Designing a minibinder against a DUF2846 domain-containing protein from Haliscomenobacter

Target sequence: MLKYSFFVGLLLLFSAGENAEKATFVLYRGREFLGHAYEIKFNNHLVATIETNSFIEVVITPGKINIEASAFRGTKKTLTVTAEAGQVYFVKAYEEIDFWDHYLVMHLMDAEKAKKEVKKCLEIKVAKQPD

Starting binder: MLTVEEKKEKFLKLGLTEEEFNMVMAAKNIEEFRHIMQSLFNRAAEEWTDEEEAEAKKLYDAMERYMEERFSQ

Here is the predicted structure of the unmutated complex.
Amino acid sequence: MLKYSFFVGLLLLFSAGENAEKATFVLYRGREFLGHAYEIKFNNHLVATIETNSFIEVVITPGKINIEASAFRGTKKTLTVTAEAGQVYFVKAYEEIDFWDHYLVMHLMDAEKAKKEVKKCLEIKVAKQPD
Amino acid sequence: MLTVEEKKEKFLKLGLTEEEFNMVMAAKNIEEFRHIMQSLFNRAAEEWTDEEEAEAKKLYDAMERYMEERFSQ
């Protein structure tokens, strides 16, 4: 009854165990006309430069997560999330342009809505995940 | 060289309206033109394909040149 499910679950748990011990963030931007590129840091670790119509996947140790977005000579913005192990968080980002400034606004999104939007975006691979 | 009417036709094909085109053409200076255009194009851009985005960049450049010439007179 449970023997093959336990064995399969154990193998999946090794793969899912890494995700179950970590938090996952999917940060994405929709298409924006002449949108600037933004450097994204998780807890002061630079993970990628995100462009319009793109997303990144970041796997990080649970806890207080500070997400910082900044452009060259632009105002930086921060979103703070208390992340739990095994959870997946979706962050939608969009550029706002004031007369003298531009910055990336970020907010948590409902997972089902975000998944539909992320499908339209190009993945930017994060070469070195933060600790 | 696109005529004004041809620019309008391309503008409408990108999912914008004639009223919005008239708003752009009523800009009083190049800074107002850029602000209005970027605002309108940012709203529409989420629905664009890659081809539409490429056409939008070309149209923006053409309209900017037209407006710069107009304002220099």
């Amino acid at each position: 009854m449970l023997k093959y499910s336990f064995f399969v679950g154990l193998l999946l748990l090794f793969s899912a165990g890494e995700n179950a011990e970590k938090a996952t963030f999917v940060l994405y931007r929709g298409r924006e006309f002449l949108g600037h590129a933004y450097e994204i840091k998780f807890n002061n670790h630079l993970v990628a430069t995100i462009e319009t119509n793109s997303f990144i996947e970041v796997v990080i140790t649970p806890g207080k997560i500070n997400i910082e977005a900044s452009a060259f000579r632009g105002t930086k913005k921060t979103l703070t999330v208390t992340a739990e192990a095994g959870q997946v968080y979706f962050v939608k980002a969009y550029e706002e342009i004031d007369f003298w400034d531009h910055y990336l606004v970020m907010h948590l999104m409902d997972a089902e809505k975000a998944k539909k939007e992320v499908k339209k975006c190009l993945e930017i691979k994060v070469a070195k995940q933060p600790d | 060289m696109l005529t004004v009417e041809e620019k309008k036709e391309k503008f409408l094909k990108l999912g914008l309206t004639e009223e919005e085109f008239n708003m752009v053409m009523a800009a009083k200076n190049i800074e107002e033109f850029r602000h209005i255009m970027q605002s309108l194009f940012n709203r529409a851009a989420e629905e664009w394909t890659d081809e539409e985005e490429a056409e939008a960049k070309k149209l923006y450049d053409a309209m900017e040149r037209y407006m710069e010439e107009r304002f220099s007179q």

None of these binders was made or tested; all structures and binding effects are computed predictions.

1. What Q38R+E53R+A56S+Y60L did, in the prediction, was reduce binding. The mutations lay in the binder's helices 3 and 4, adding positive charge and removing an aromatic ring. Neither the starting design nor the mutant could be placed reliably on the target, so no contacts explained the difference. The starting design remained the template, the design on which the next mutant was built.

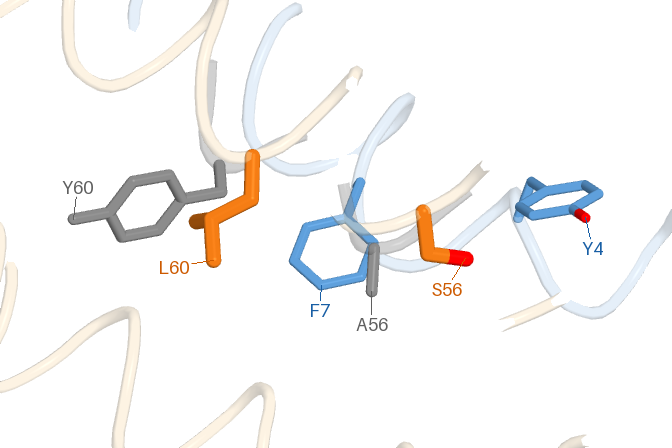
A56S+Y60L near target Tyr4 and Phe7, with the old binder laid onto the new pose; old side chains are gray, new ones orange and target residues blue. Dashes in these pictures mark polar contacts in a single prediction; some don't hold up in repeat predictions, and the text doesn't count them.

2. The change was L12V+H35Y+S39V+E53Y, and the predicted hold on the target became far tighter. A well-defined pose emerged. The binder's Tyr35, in helix 3, rested against target Ile97. Its Tyr53, in helix 4, lay against target Arg31 and Phe33 and hydrogen-bonded to the backbone of Leu34. Tyrosine suits such an exposed loop, offering a ring for nonpolar surfaces and a hydroxyl for the main chain. Neither new valine made lasting contact, so the tyrosines were the likelier cause, though none of the mutations was isolated. This mutant became the template.

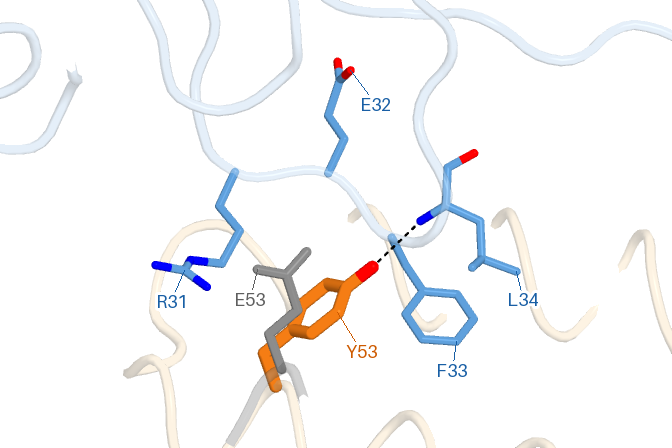
E53Y beside target Arg31, Glu32, Phe33 and Leu34.

3. Benchmarked against the template, E46S+A56L ranked far lower for predicted binding. The binder's Glu46, in helix 3, had lain against target Gly30, shared a backbone hydrogen bond with Arg31 and formed a salt bridge with Lys92, despite the like charge of nearby Glu117. Binder Ala56, in helix 4, had only grazed target Phe33. The mutant had no reliable pose. Serine could not replace the salt bridge, and leucine may have crowded Phe33. Both mutations were dropped.

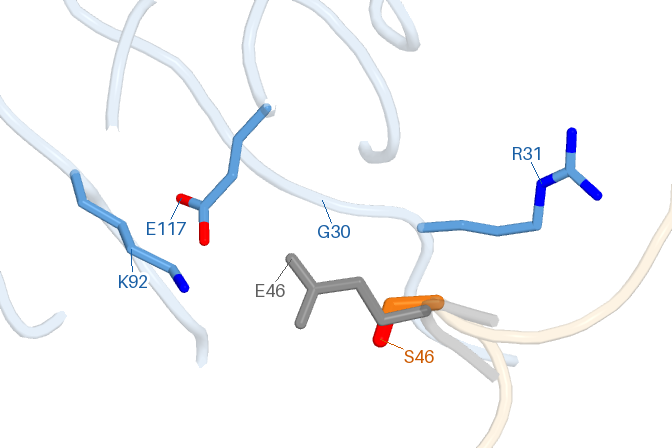
E46S with target Gly30, Arg31, Lys92 and Glu117.

4. With F41L+A44V, both in helix 3, the binder's engagement with the target was predicted to be enhanced. Leu41 leaned on target Phe33 as the phenylalanine had, while Val44 stayed out of contact. Binder Asn42 gained contact with target Glu32 and Phe33, and binder Ala45 lost its contact with Arg31. The smaller leucine perhaps let the helix settle closer to the loop, although Val44 could have contributed indirectly. Both mutations were carried into the new template.

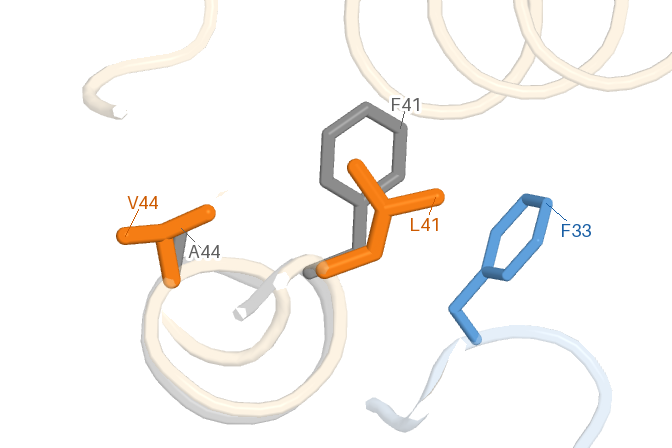
F41L+A44V with target Phe33.

5. What L41R+E46D did was sharply reduce predicted binding. No dependable pose remained. Arginine put a charge where the binder's Leu41 had met the nonpolar ring of target Phe33. Aspartate kept the charge of binder Glu46 but was one carbon shorter, possibly too short to reach target Lys92. Either could have been responsible, and the template stood.

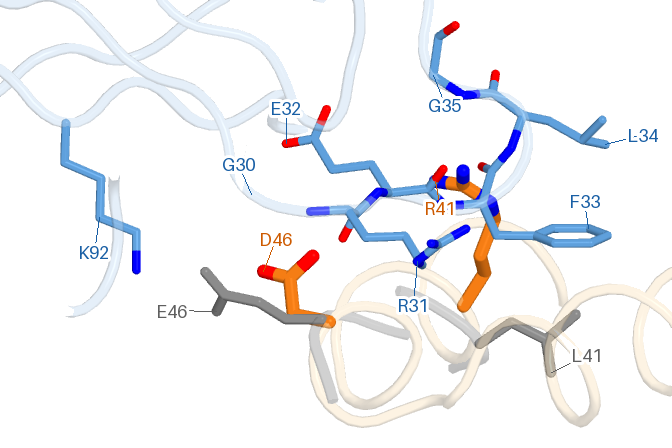
L41R+E46D laid onto the earlier design's pose, near target residues Gly30 to Gly35 and Lys92.

6. The change was Y35F+Q38E+N42Q+A56I, and the modelled hold became far looser. In the template, binder Tyr35 had covered target Ile97, Asp98 and Phe99. Binder Gln38 had touched Ile97 and hydrogen-bonded to the backbone of target Phe33 and Leu34, while binder Asn42 also bonded to the Phe33 backbone. The mutant could not be placed with confidence. Backbone bonds demand the right reach and chemistry: glutamate cannot donate a hydrogen bond as glutamine does, and Gln42 was longer than the asparagine it replaced. The lost hydroxyl at 35 and added bulk at 56 may also have mattered. Nothing was retained.

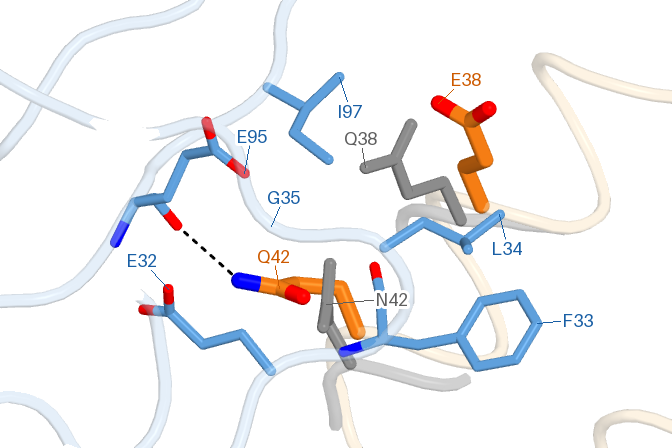
Q38E+N42Q near target Glu32 to Gly35, Glu95 and Ile97.

7. Against the template, E31P+E46L+E47D ranked far lower for computed binding. Here a pose survived. Binder Leu46 still met target Gly30 but could not form the salt bridge to Lys92, and binder Ala45 lost contact with target Glu32. Asp47 only brushed target Lys120, like the glutamate before it. Pro31 gave up a faint contact with target Phe99 and may have disturbed helix 3. Any relief from the repulsion by target Glu117 evidently did not offset these losses, and the mutant was set aside.

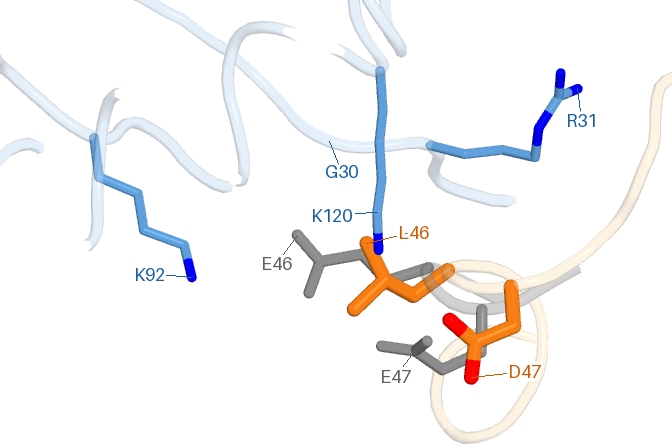
E46L+E47D with target Gly30, Arg31, Lys92 and Lys120.

8. If the binder took on Q38F+E46F, its engagement was expected to be severely impaired. Both mutations put rings in place of polar groups with specific partners: the target's loop backbone for Gln38, and target Lys92 for Glu46. No trustworthy pose was found, probably because phenylalanine could serve neither partner in the same way. The template was unchanged.

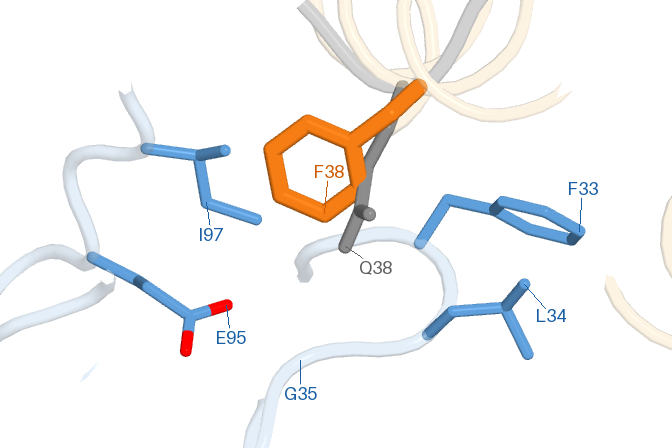
Q38F near target Phe33, Leu34, Gly35, Glu95 and Ile97.

9. What E47L+D50V did, according to the model, was greatly reduce binding. Binder Asp50, in helix 4, had formed a salt bridge with target Arg31, whereas valine scarcely reached that residue. Leu47 lost the glutamate's light contact with target Lys120. Binder Ala56 gained contact with target Phe33, while Asn42 lost contact with target Glu32. Removing acids that faced positive target residues was the likely cost, and neither mutation was kept.

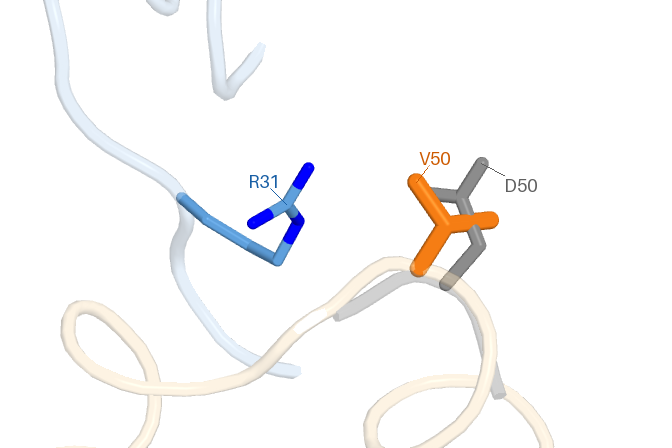
D50V beside target Arg31.

10. The change was N42A+E46R+Y53H+Y60R, and the predicted hold was much looser. The mutant had no reliable pose. Alanine removed the amide that binder Asn42 had offered the target's backbone, and Arg46 brought a positive charge toward target Lys92. In helix 4, binder Tyr53 and Tyr60 had both covered target Phe33, with Tyr60 also lying on Leu34; their replacements were more polar. With so much altered, the blame could not be assigned, and the template was retained.

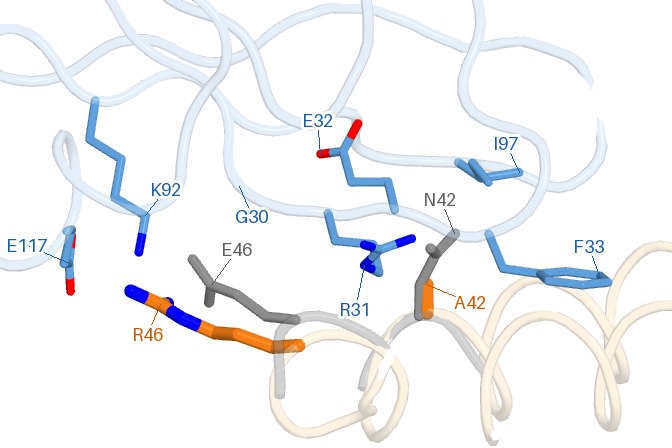
E46R+N42A laid onto the earlier design's pose, near target Gly30 to Phe33, Lys92, Ile97 and Glu117.

11. Compared with the template, Y35R+A56W ranked far lower for predicted binding. Where binder Tyr35 had spread across target Ile97, Asp98 and Phe99, arginine only skimmed Ile97, suggesting that this patch preferred a ring. Trp56, for all its size, touched target Phe33 no more than alanine had. Binder Trp48 gained contact with target Arg31, but Asn42 no longer rested on Phe33. The mutant was discarded.

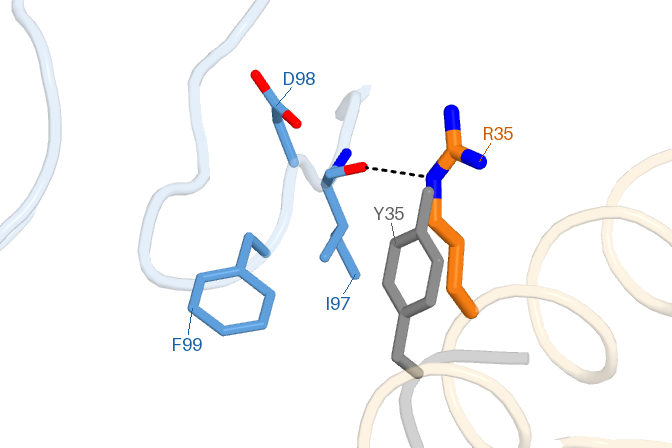
Y35R with target Ile97, Asp98 and Phe99.

12. With L41M+K57R, the binder's engagement was predicted to be roughly preserved. Met41 met target Phe33 as leucine had. Arg57, in helix 4, lay along target Phe33 and Leu34 like the lysine before it, presumably through the hydrocarbon stretch that both side chains have. Binder Ala56 gained contact with Phe33, without a clear benefit overall. These conservative mutations were not carried forward.

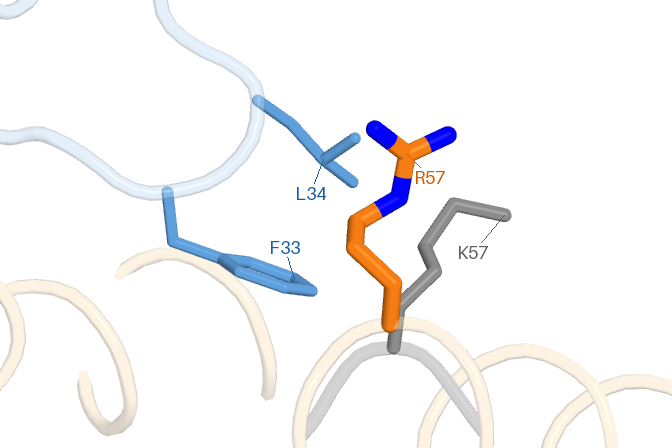
K57R beside target Phe33 and Leu34.

13. What L41I+Y53F did was cut predicted binding steeply. Small as the mutations were, the pose became uncertain. Phenylalanine lacked the hydroxyl with which binder Tyr53 could bond to the backbone of target Leu34. Isoleucine, branched close to the main chain, may have fitted target Phe33 less well than leucine or methionine. The two effects were not separated, and the template stayed.

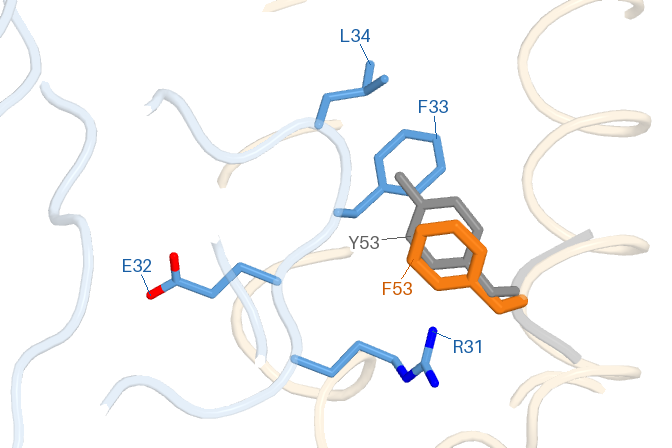
Y53F laid onto the earlier design's pose, beside target Arg31, Glu32, Phe33 and Leu34.

14. The change was E20D+W48F+A62S, and the computed hold became tighter. Binder positions 20 and 62, in helices 2 and 4, had no persistent target contact before or after. Position 48 sat in the loop between helices 3 and 4. Phenylalanine there kept the backbone hydrogen bond to target Arg31 but lost the tryptophan's contact with Phe33. Meanwhile binder Ala45 and Ala56 closed onto Phe33, and the backbone of binder Thr49 bonded to Arg31. The smaller ring may have allowed a snugger fit, though it was not tested alone. This mutant became the template.

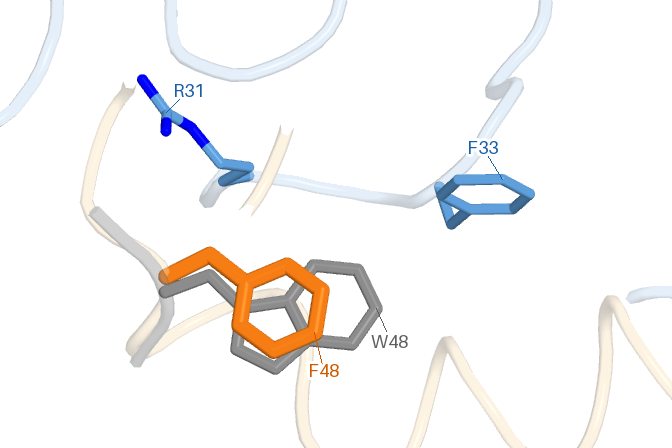
W48F with target Arg31 and Phe33.

15. Benchmarked against this template, E47Q+Y60E ranked far lower for modelled binding. Binder Glu47 had by now formed a salt bridge with target Lys120, which neutral glutamine lost. Glu60 kept the tyrosine's contacts with target Phe33 and Leu34 and added a hydrogen bond to the Leu34 backbone. Binder Met37 and Gln38 gained contact with Leu34, and Gln38 bonded to target Glu95. However, binder Ala45 parted from target Glu32, and Glu46 lost its contact with Gly30 and its backbone bond with Arg31. The new contacts apparently could not make up for loosening the end of helix 3, and the mutations were dropped.

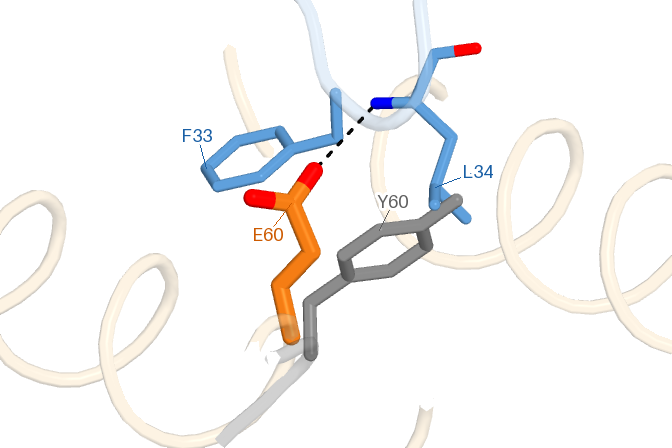
Y60E beside target Phe33 and Leu34, with the old binder laid onto the new pose.

16. If the binder took on I36L+L41M+E52D+E69K, its engagement was expected to stay about the same. Binder positions 36, 52 and 69 had no lasting contact with the target in either form. Met41 again stood in for leucine against target Phe33, while binder Lys57 lost contact with that ring. This suggested tolerance both for methionine at 41 and for mutations outside the interface. The template was left as it was.

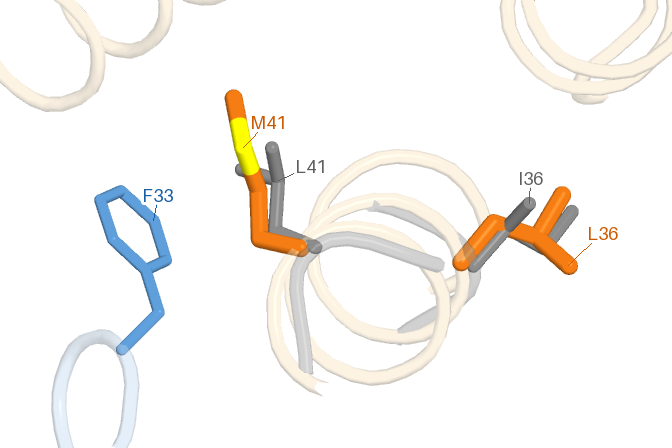
L41M+I36L with target Phe33.

17. What Y35H+L41M+F48W+K57V did, in the prediction, was strongly reduce binding. His35 kept the tyrosine's contacts with target Ile97, Asp98 and Phe99, Met41 stayed on Phe33, and Trp48 regained contact with Phe33. The clear loss was at binder position 57, where the short valine hardly reached target Phe33 and no longer met Leu34. Positions 35 and 48 had also reverted to their starting residues, which may have added to the cost, but the contacts only partly explained so large a drop. The mutant was not kept.

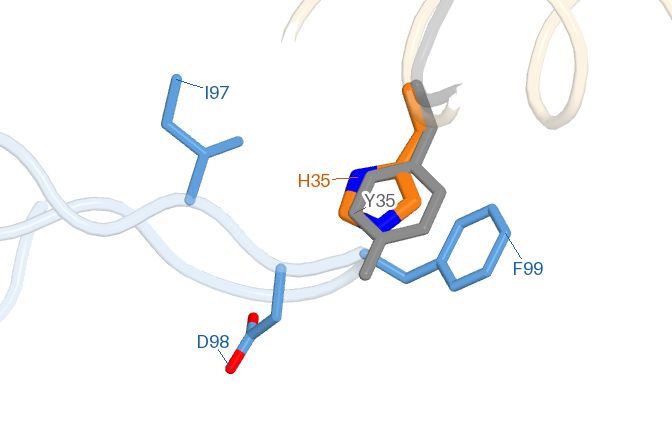
Y35H with target Ile97, Asp98 and Phe99.

18. The change was E32A+A45R+F48L, and the predicted hold became far looser. No credible pose remained. Binder Ala45 had sat against target Glu32 and Phe33, where arginine probably lacked room despite the nearby negative charge. Binder Glu32 had only grazed target Phe99. Binder Phe48 had bonded to target Arg31 through its backbone, so any harm from leucine was presumably indirect, through the shape of the binder's loop. The template was kept.

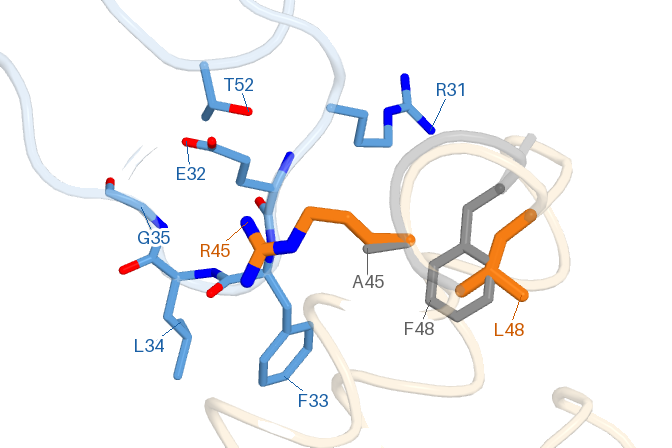
A45R+F48L laid onto the earlier design's pose, near target Arg31 to Gly35 and Thr52.

The best design overall was mutant 14, which carried L12V+E20D+H35Y+S39V+F41L+A44V+W48F+E53Y+A62S. It was predicted to bind far better than the starting design, with a confidently modelled interface.

Final binder: MLTVEEKKEKFVKLGLTEEDFNMVMAAKNIEEFRYIMQVLLNRVAEEFTDEEYAEAKKLYDSMERYMEERFSQ

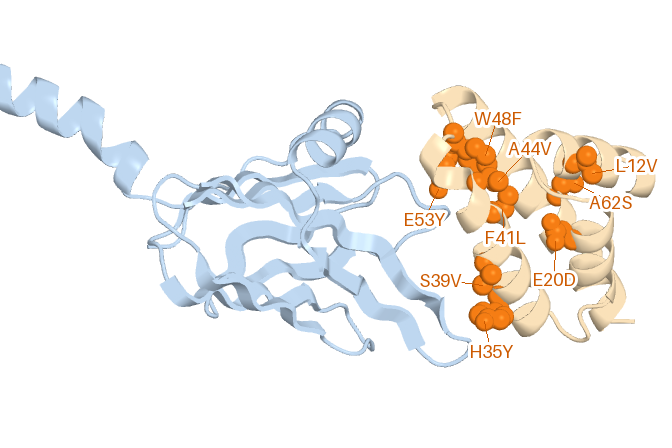
The final complex, with the target pale blue, the binder pale orange and the side chains that differ from the start as orange spheres.

The predictions favored a binder that enclosed the target's Gly30 to Leu34 loop, especially Phe33, between helices 3 and 4. Around that ring they favored leucine or methionine at binder position 41, small alanines at 45 and 56, a long lysine or arginine at 57, and tyrosine at 60. The loop's backbone was served by the amides of binder Gln38 and Asn42 and by Tyr53. Binder Tyr35 covered a second patch, target Ile97 to Phe99.

The preferred charges were acids facing the target's basic residues: binder Glu46 with Lys92, Glu47 with Lys120, and Asp50 with Arg31. Target Arg31 also bonded to the binder's backbone at 46, 48 and 49, with phenylalanine at 48 in the best design.

The predictions argued against replacing those acids, enlarging 45 or 56, shortening 57, altering the amides or exchanging the tyrosines, even for similar residues. Because every mutant combined mutations, these preferences were inferences, best supported where a position recurred, as with Glu46, whose every replacement came with a large predicted loss.